Nanobody recognition of elongation factor 1-beta

A phenylalanine in a short loop between two strands was the most distinctive residue of the site on this target, elongation factor 1-beta from the TACK group of archaea. In the starting complex it was surrounded by side chains of the binder, a nanobody (VHH). All structures and outcomes described here were computed rather than measured, and real binding may differ.

Target sequence, possibly a single domain of the protein: MGAILVVYKVFPEDIVEDFEPLKAKIKAILPQASAIEGWGTEDVAFGLKALLVQIRFPEDKMGVVEEFEQALAKIQGVSQAEAFNIRRTSRD

Starting nanobody: EVQLVESGGGLVQPGRSLTLSCAASGFPVLTGIMGWYRQAPGKQRELVAAIGRRSIYYADSVKGRFTISRDNAKNSIYLQMNSLRPEDTALYYCAAFEIRLRQSYWGQGTQVTVSS

The predicted pose of the binder on its target:
């Protein structure tokens, strides 16, 4: 079954020394049948780091990606979030 | 237009103090991250201190000696540099980062020289 893989870049509103609270908030909004495949960070500027998260979404559920993206942008402490990389897995 | 103007640099003896000032225009100091970078001759520019809405960062080399602060009424940030050492000699830049636009702004720099 196919899936949609998206890497999100999540920009905090402030310098963050420990990303575990933000990761927990992201886990809490994960849609059904979706999975987090990995985490990372990227240096942005001035001690600010962005949090990277790769999420696997089910291909056959309408609206799950948009629902997640709207929820992600509303998390307290998030300035903005953007899809950095989007790909589909194919049947093999 | 965003402008950042540094002042307060100079020549001082080791162990003395200086205060650097950065006046911002076109950038409300409460809405982004501001900070101080420095670049010594032959070295890469390095972040010294930064101040966000609820957070402050210091490089390990300056912790306990330098203090960053903000004055909203003057739309300015400051770097109080105590117990100065020769290795603090550098061109000090005020910098600002607008998170939403992912835009950086830089001042022209103010020279700090710590020498006998």
């Amino acid at each position: 079954m196919g899936a949609i893989l998206v890497v999100y870049k999540v920009f905090p509103e402030d310098i963050v020394e420990d990303f575990e609270p933000l990761k927990a908030k992201i886990k809490a909004i994960l849609p059904q049948a979706s999975a987090i495949e990995g985490w990372g960070t990227e240096d942005v500027a001035f001690g600010l780091k962005a949090l990277l998260v790769q999420i696997r979404f089910p291909e056959d559920k309408m609206g799950v990606v948009e629902e997640f993206e709207q929820a992600l942008a509303k998390i307290q402490g998030v300035s903005q979030a953007e899809a950095f990389n989007i790909r589909r897995t194919s049947r093999d | 237009e965003v402008q950042l103007v540094e002042s307060g640099g100079g020549l001082v003896q080791p162990g003395r103090s200086l205060t650097l000032s950065c006046a911002a225009s076109g950038f409300p100091v409460l809405t982004g991250i501001m900070g101080w970078y420095r670049q010594a001759p032959g070295k890469q520019r390095e972040l010294v201190a930064a101040i966000g809405r609820r957070s402050i960062y210091y490089a390990d080399s300056v912790k306990g000696r330098f203090t960053i602060s903000r004055d909203n009424a003057k739309n300015s940030i400051y770097l109080q540099m105590n117990s100065l050492r020769p290795e603090d000699t550098a061109l000090y830049y005020c910098a600002a980062f607008e998170i939403r636009l992912r835009q950086s702004y830089w001042g022209q720099g103010t020279q700090v020289t710590v020498s006998s």

Numbering is sequential along each chain and follows no antibody scheme. Target Phe46 lay against the binder's Ile33 in CDR1, Ala95 and Phe97 in CDR3, and Tyr37, Leu47 and Trp106 in the framework. On another target loop, Asp14 formed hydrogen bonds with the CDR2 backbone at Arg53, Arg54 and Ser55. In CDR3, Ile99 rested on target Glu13 and Leu48, while Arg102 met target Phe11 and Glu82. Each trial mutated the working design, meaning the best nanobody up to that point.

1. R53S+R102P was predicted to weaken binding. Arg53 in CDR2 had bonded through its backbone to target Asp14, and Arg102 in CDR3 had lain against target Phe11 while forming a salt bridge with Glu82. The variant could not be placed reliably on the target, so its contacts were unknown. Proline may have distorted CDR3, or the removal of positive charge may have suited this acidic site poorly, but neither mutation was tested alone. The starting nanobody remained the working design.

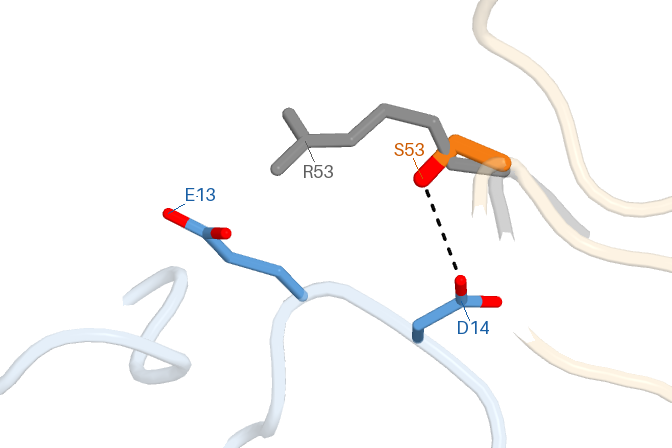
R53S is shown near target Glu13 and Asp14, with the old side chain in gray, the new one in orange and target residues in blue. Here and below, any dashes link polar atoms that lie close in one sampled model; the description keeps to bonds found in a majority of the models.

2. R54N+R102L gave a predicted gain in affinity. In CDR2, Asn54 kept the backbone hydrogen bond that arginine had made to target Asp14. In CDR3, Leu102 gave up the salt bridge to target Glu82 but stayed against Phe11. Leucine is a good nonpolar partner for an aromatic ring, and exposed salt bridges often contribute little, which may explain why the exchange was affordable. The gain could have come from either mutation, and both were carried forward.

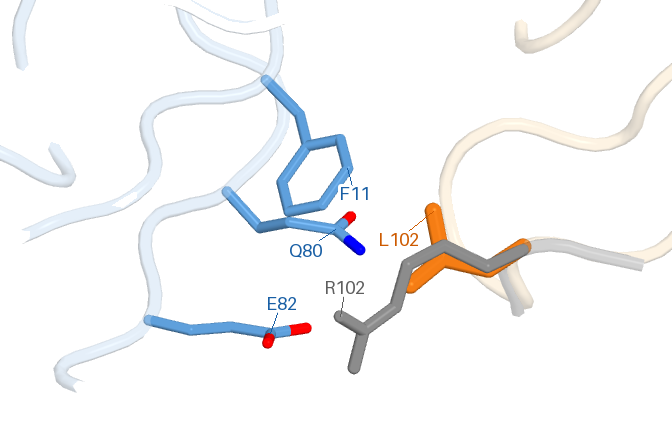
R102L is shown with target Phe11, Gln80 and Glu82.

3. With A50V+A96I, predicted affinity decreased. Ala50 in CDR2 had only grazed target Ile15 and Phe46, whereas valine made fuller contact with Ile15. Position 96 in CDR3 stayed at the fringe of target Phe46 despite its larger side chain, and the binder's Leu47 lost its contact with that ring. The added bulk may have disturbed the fit around Phe46, and the pair was discarded.

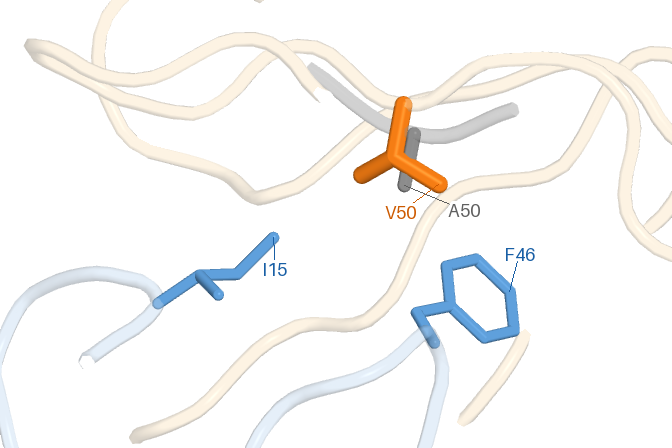
A50V is shown with target Ile15 and Phe46.

4. N54Y+S55A left predicted affinity essentially unchanged. Tyr54 preserved the CDR2 backbone bond to target Asp14. Ala55 lost serine's backbone and side-chain bonds to Asp14 and leaned on target Ile15 instead. Nonpolar contact may have offset the lost polar interactions, although a contribution from the tyrosine could not be excluded. Neither mutation was kept.

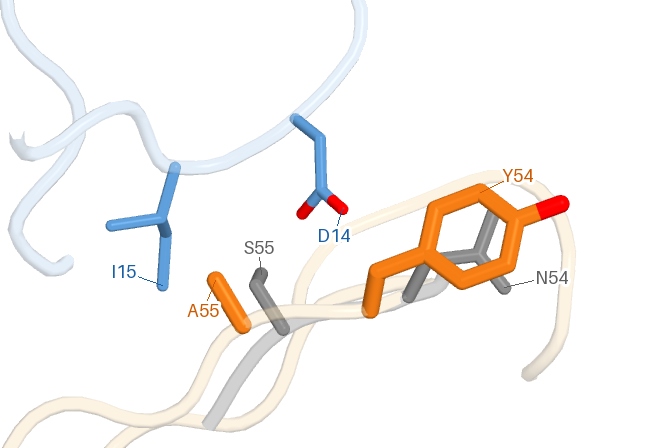
N54Y+S55A is shown with target Asp14 and Ile15.

5. The predicted effect of R53K was neutral. Lysine, like arginine, bonded to target Asp14 through the CDR2 main chain. The exchange preserved both that bond and the positive charge, which probably explained why it mattered so little. The working design retained Arg53.

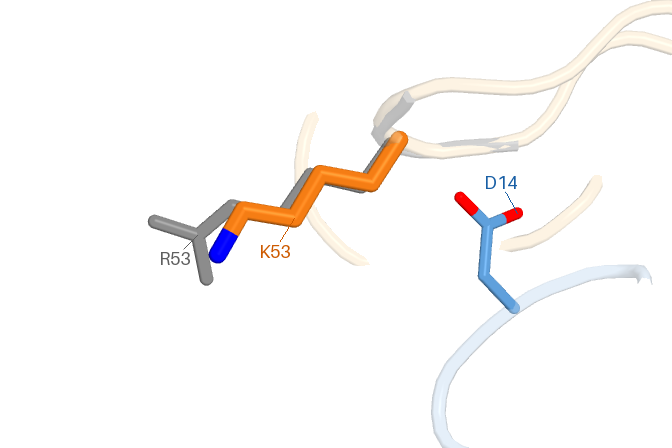
R53K is shown beside target Asp14.

6. G52F+S55F brought a large predicted loss of affinity. Gly52 had lain just within reach of target Asp14, and Ser55 had been hydrogen-bonded to it. With phenylalanine at both positions, no dependable binding arrangement emerged. The rings plausibly crowded the place where CDR2 approached the target loop, though their separate effects were unknown. Both were rejected.

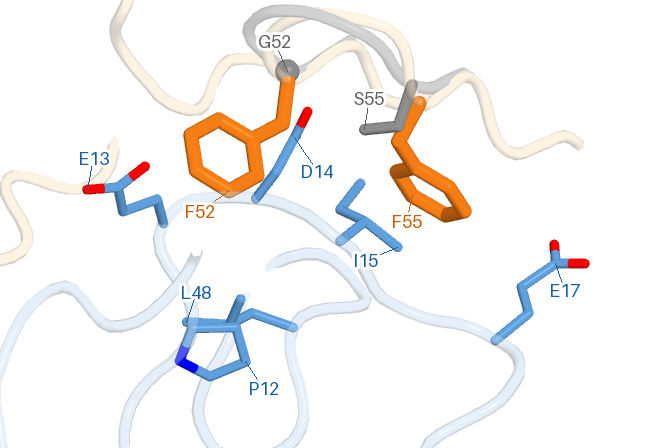
G52F+S55F is laid onto the earlier design's pose, with target Pro12, Glu13, Asp14, Ile15, Glu17 and Leu48.

7. G52K was expected to reduce affinity sharply. Glycine had made only marginal contact with target Asp14, yet the lysine variant had no well-defined position on the target. A positive charge might seem a natural partner for target Glu13 and Asp14, but the small size or backbone freedom of glycine apparently mattered more at this point in CDR2. Gly52 stayed.

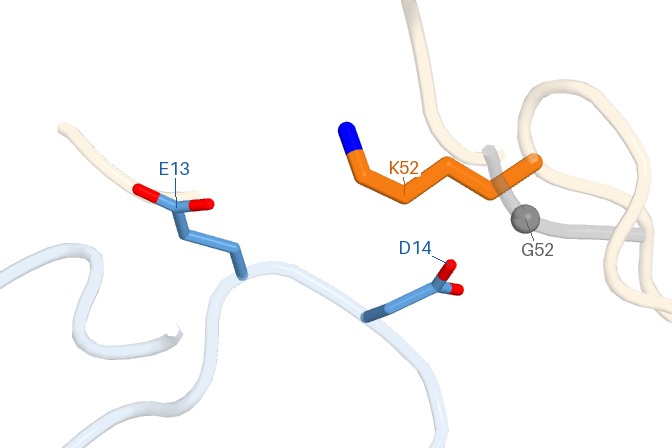
G52K is shown with target Glu13 and Asp14.

8. For I33D, the predicted effect was strongly negative. Ile33 in CDR1 had touched target Ile15, Phe46 and Leu48, spanning the nonpolar surface between the two target loops. The aspartate variant yielded no trustworthy complex and was dropped. Burying a carboxylate among hydrocarbon side chains strips away its water without supplying a polar partner, a likely reason for the loss.

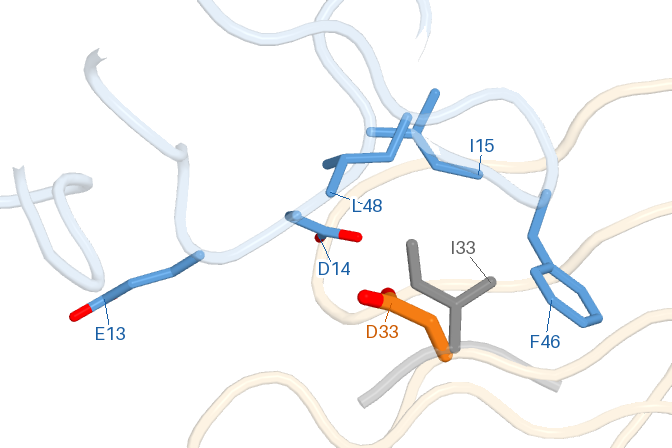
I33D is laid onto the earlier design's pose, with target Glu13, Asp14, Ile15, Phe46 and Leu48.

9. S55G was predicted to strengthen binding. Glycine kept the CDR2 backbone bond to target Asp14 but lacked the one made by the serine hydroxyl, and the binder's Phe97 lost contact with target Leu48. These losses did not explain an improvement. Glycine can adopt backbone angles that are costly for other residues, so it may have let the loop settle around Asp14 with less strain. The mutation entered the working design.

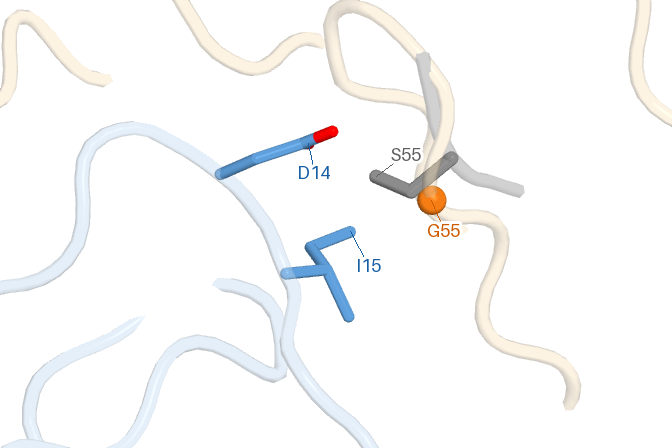
S55G is shown with target Asp14 and Ile15.

10. Predicted affinity decreased steeply with G55M+F97Y. Gly55 had bonded to target Asp14, while Phe97 in CDR3 had covered target Val44, Ala45 and Phe46. The variant's placement was too uncertain for new contacts to be assigned. Methionine may have strained CDR2, or the tyrosine hydroxyl may have been unwelcome on a nonpolar patch. The trial could not distinguish these causes, and neither mutation was retained.

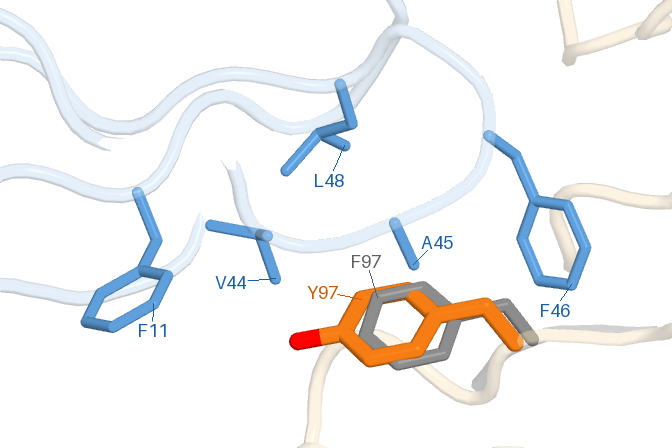
F97Y is shown with target Phe11, Val44, Ala45, Phe46 and Leu48.

11. S104A made no appreciable difference to predicted affinity. Ser104 in CDR3 had merely brushed target Phe46, and alanine sat more fully against it. A methyl group suits an aromatic surface, but the ring was already well surrounded and perhaps had little more to offer. The working design kept serine.

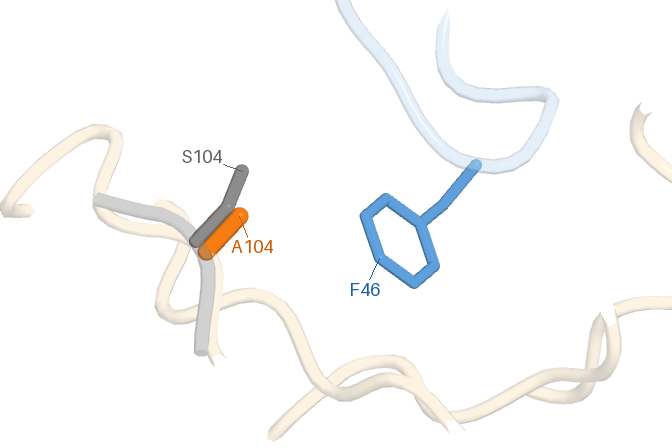
S104A is shown beside target Phe46.

12. N54R+G55S resulted in a predicted loss of affinity. The pair restored the starting CDR2. Arg54 maintained the backbone bond to target Asp14, whereas Ser55 bonded to it through the side chain in place of glycine's main-chain bond. The binder's Phe97 also regained contact with target Leu48. The result agreed with the preference for glycine over serine in trial 9, while leaving the role of position 54 unresolved. Asn54 and Gly55 remained.

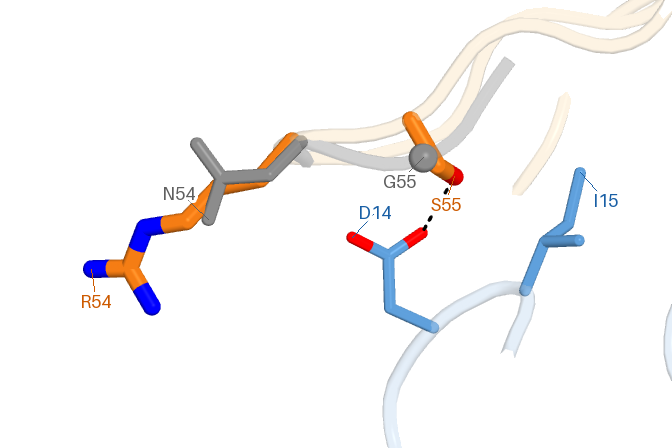
N54R+G55S is shown with target Asp14 and Ile15.

13. I51V+G55H was predicted to weaken binding greatly. In CDR2, Ile51 had lightly touched target Ile15, and valine made no persistent target contact. His55 kept the backbone bond to target Asp14 and added contact with Ile15, while the binder's Phe97 again reached target Leu48. The contacts gave no clear reason for so large a loss. Replacing Gly55 may have been costly, but shortening Ile51 could also have altered the support for the loop. The pair was set aside.

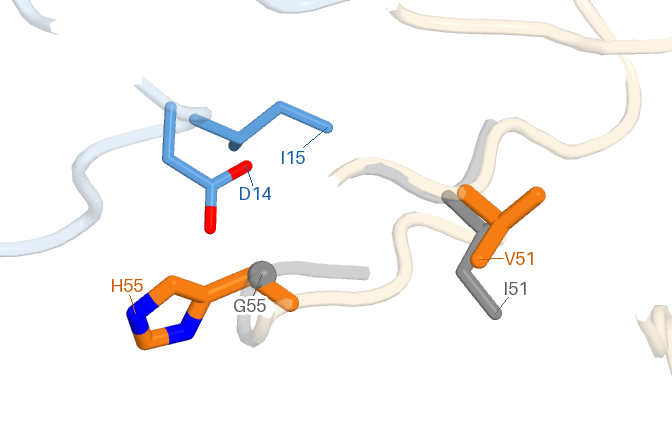
I51V+G55H is shown with target Asp14 and Ile15.

14. G32M was expected to enhance affinity. Neither glycine nor methionine at this CDR1 position made lasting contact with the target, so direct interactions did not account for the gain. Methionine may have steadied CDR1 and with it the neighbouring Ile33, although this remained conjecture. Met32 joined the working design.

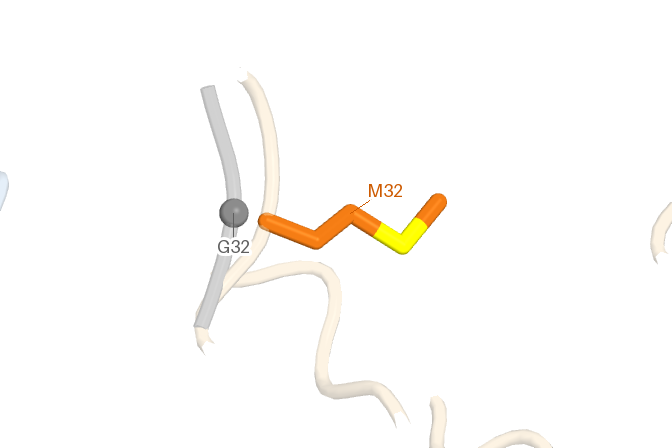
G32M is shown with no target residue close enough to be drawn.

15. The predicted effect of G52R was negative. Glycine had only skirted target Asp14 and Ile15, whereas arginine lay against Asp14 and formed a hydrogen bond to the backbone of target Glu13. However, the binder's adjacent Arg53 lost its backbone bond to Asp14. The long side chain seemed to gain its contacts at the expense of the main-chain fit, in keeping with the poor tolerance of lysine here. Gly52 was retained.

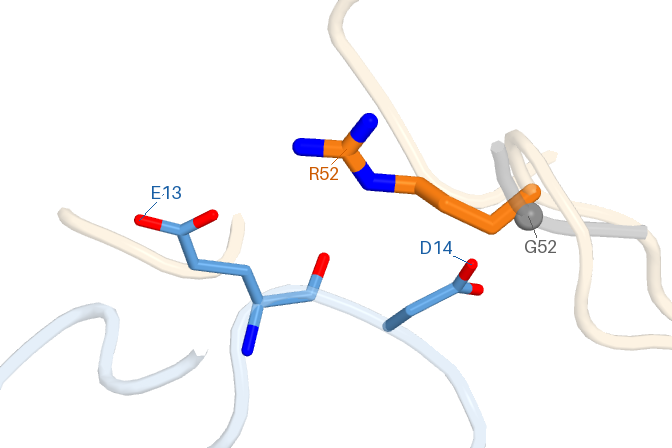
G52R is shown with target Glu13 and Asp14.

16. L102Y was expected to reduce affinity. Tyrosine preserved leucine's contact with target Phe11 and extended to Val44, but the backbone of the binder's Arg100 lost a hydrogen bond to target Gln80. The larger ring may have shifted CDR3 away from that target strand, costing more than the added contact returned. The working design kept Leu102.

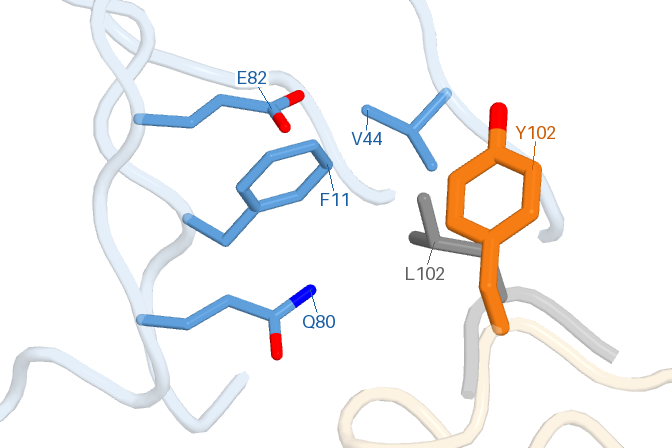
L102Y is shown with target Phe11, Val44, Gln80 and Glu82.

The best design overall carried G32M+R54N+S55G+R102L. It showed a large predicted gain over the starting nanobody, and its interface was modelled with moderate confidence.

Final nanobody: EVQLVESGGGLVQPGRSLTLSCAASGFPVLTMIMGWYRQAPGKQRELVAAIGRNGIYYADSVKGRFTISRDNAKNSIYLQMNSLRPEDTALYYCAAFEIRLLQSYWGQGTQVTVSS

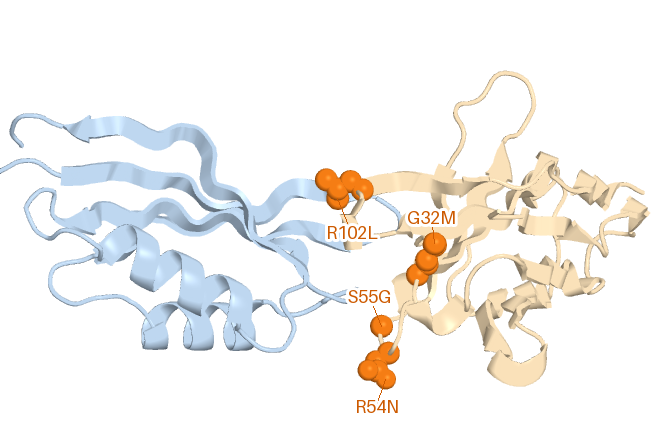
The whole final complex is shown with the target in pale blue, the binder in pale orange and the side chains that differ from the start as orange spheres.

The predictions favored a binder that enclosed target Phe46 in nonpolar and aromatic side chains. In the final design these were Ile33, Tyr37, Leu47, Ala50, Ala95 and Phe97, with Tyr37 also bonding to the Phe46 backbone and Tyr57 resting on the adjacent target Gly47. Isoleucine was strongly preferred to aspartate at binder position 33. Extra bulk at positions 50 and 96 and tyrosine at 97 appeared only in unfavorable pairs, which made them suspect without establishing their individual costs.

At target Asp14, the predictions favored a compact CDR2 that offered backbone hydrogen bonds from positions 53 to 55. Glycine was the preferred residue at 52 and 55, and every variant with a large side chain at either position lost predicted affinity. Position 53 accepted arginine or lysine, and position 54 kept its bond with arginine, asparagine or tyrosine.

In CDR3, the favored arrangement placed leucine rather than tyrosine at position 102 against target Phe11, with the backbones of Ile99 and Arg100 bonded to target Gln80 and the Arg100 side chain bonded to the backbone of target Ser79. Away from direct contact, methionine was preferred to glycine at binder position 32. Across the site, the predictions argued against larger side chains that added a contact while displacing an existing one at target Asp14, Phe46 or Gln80.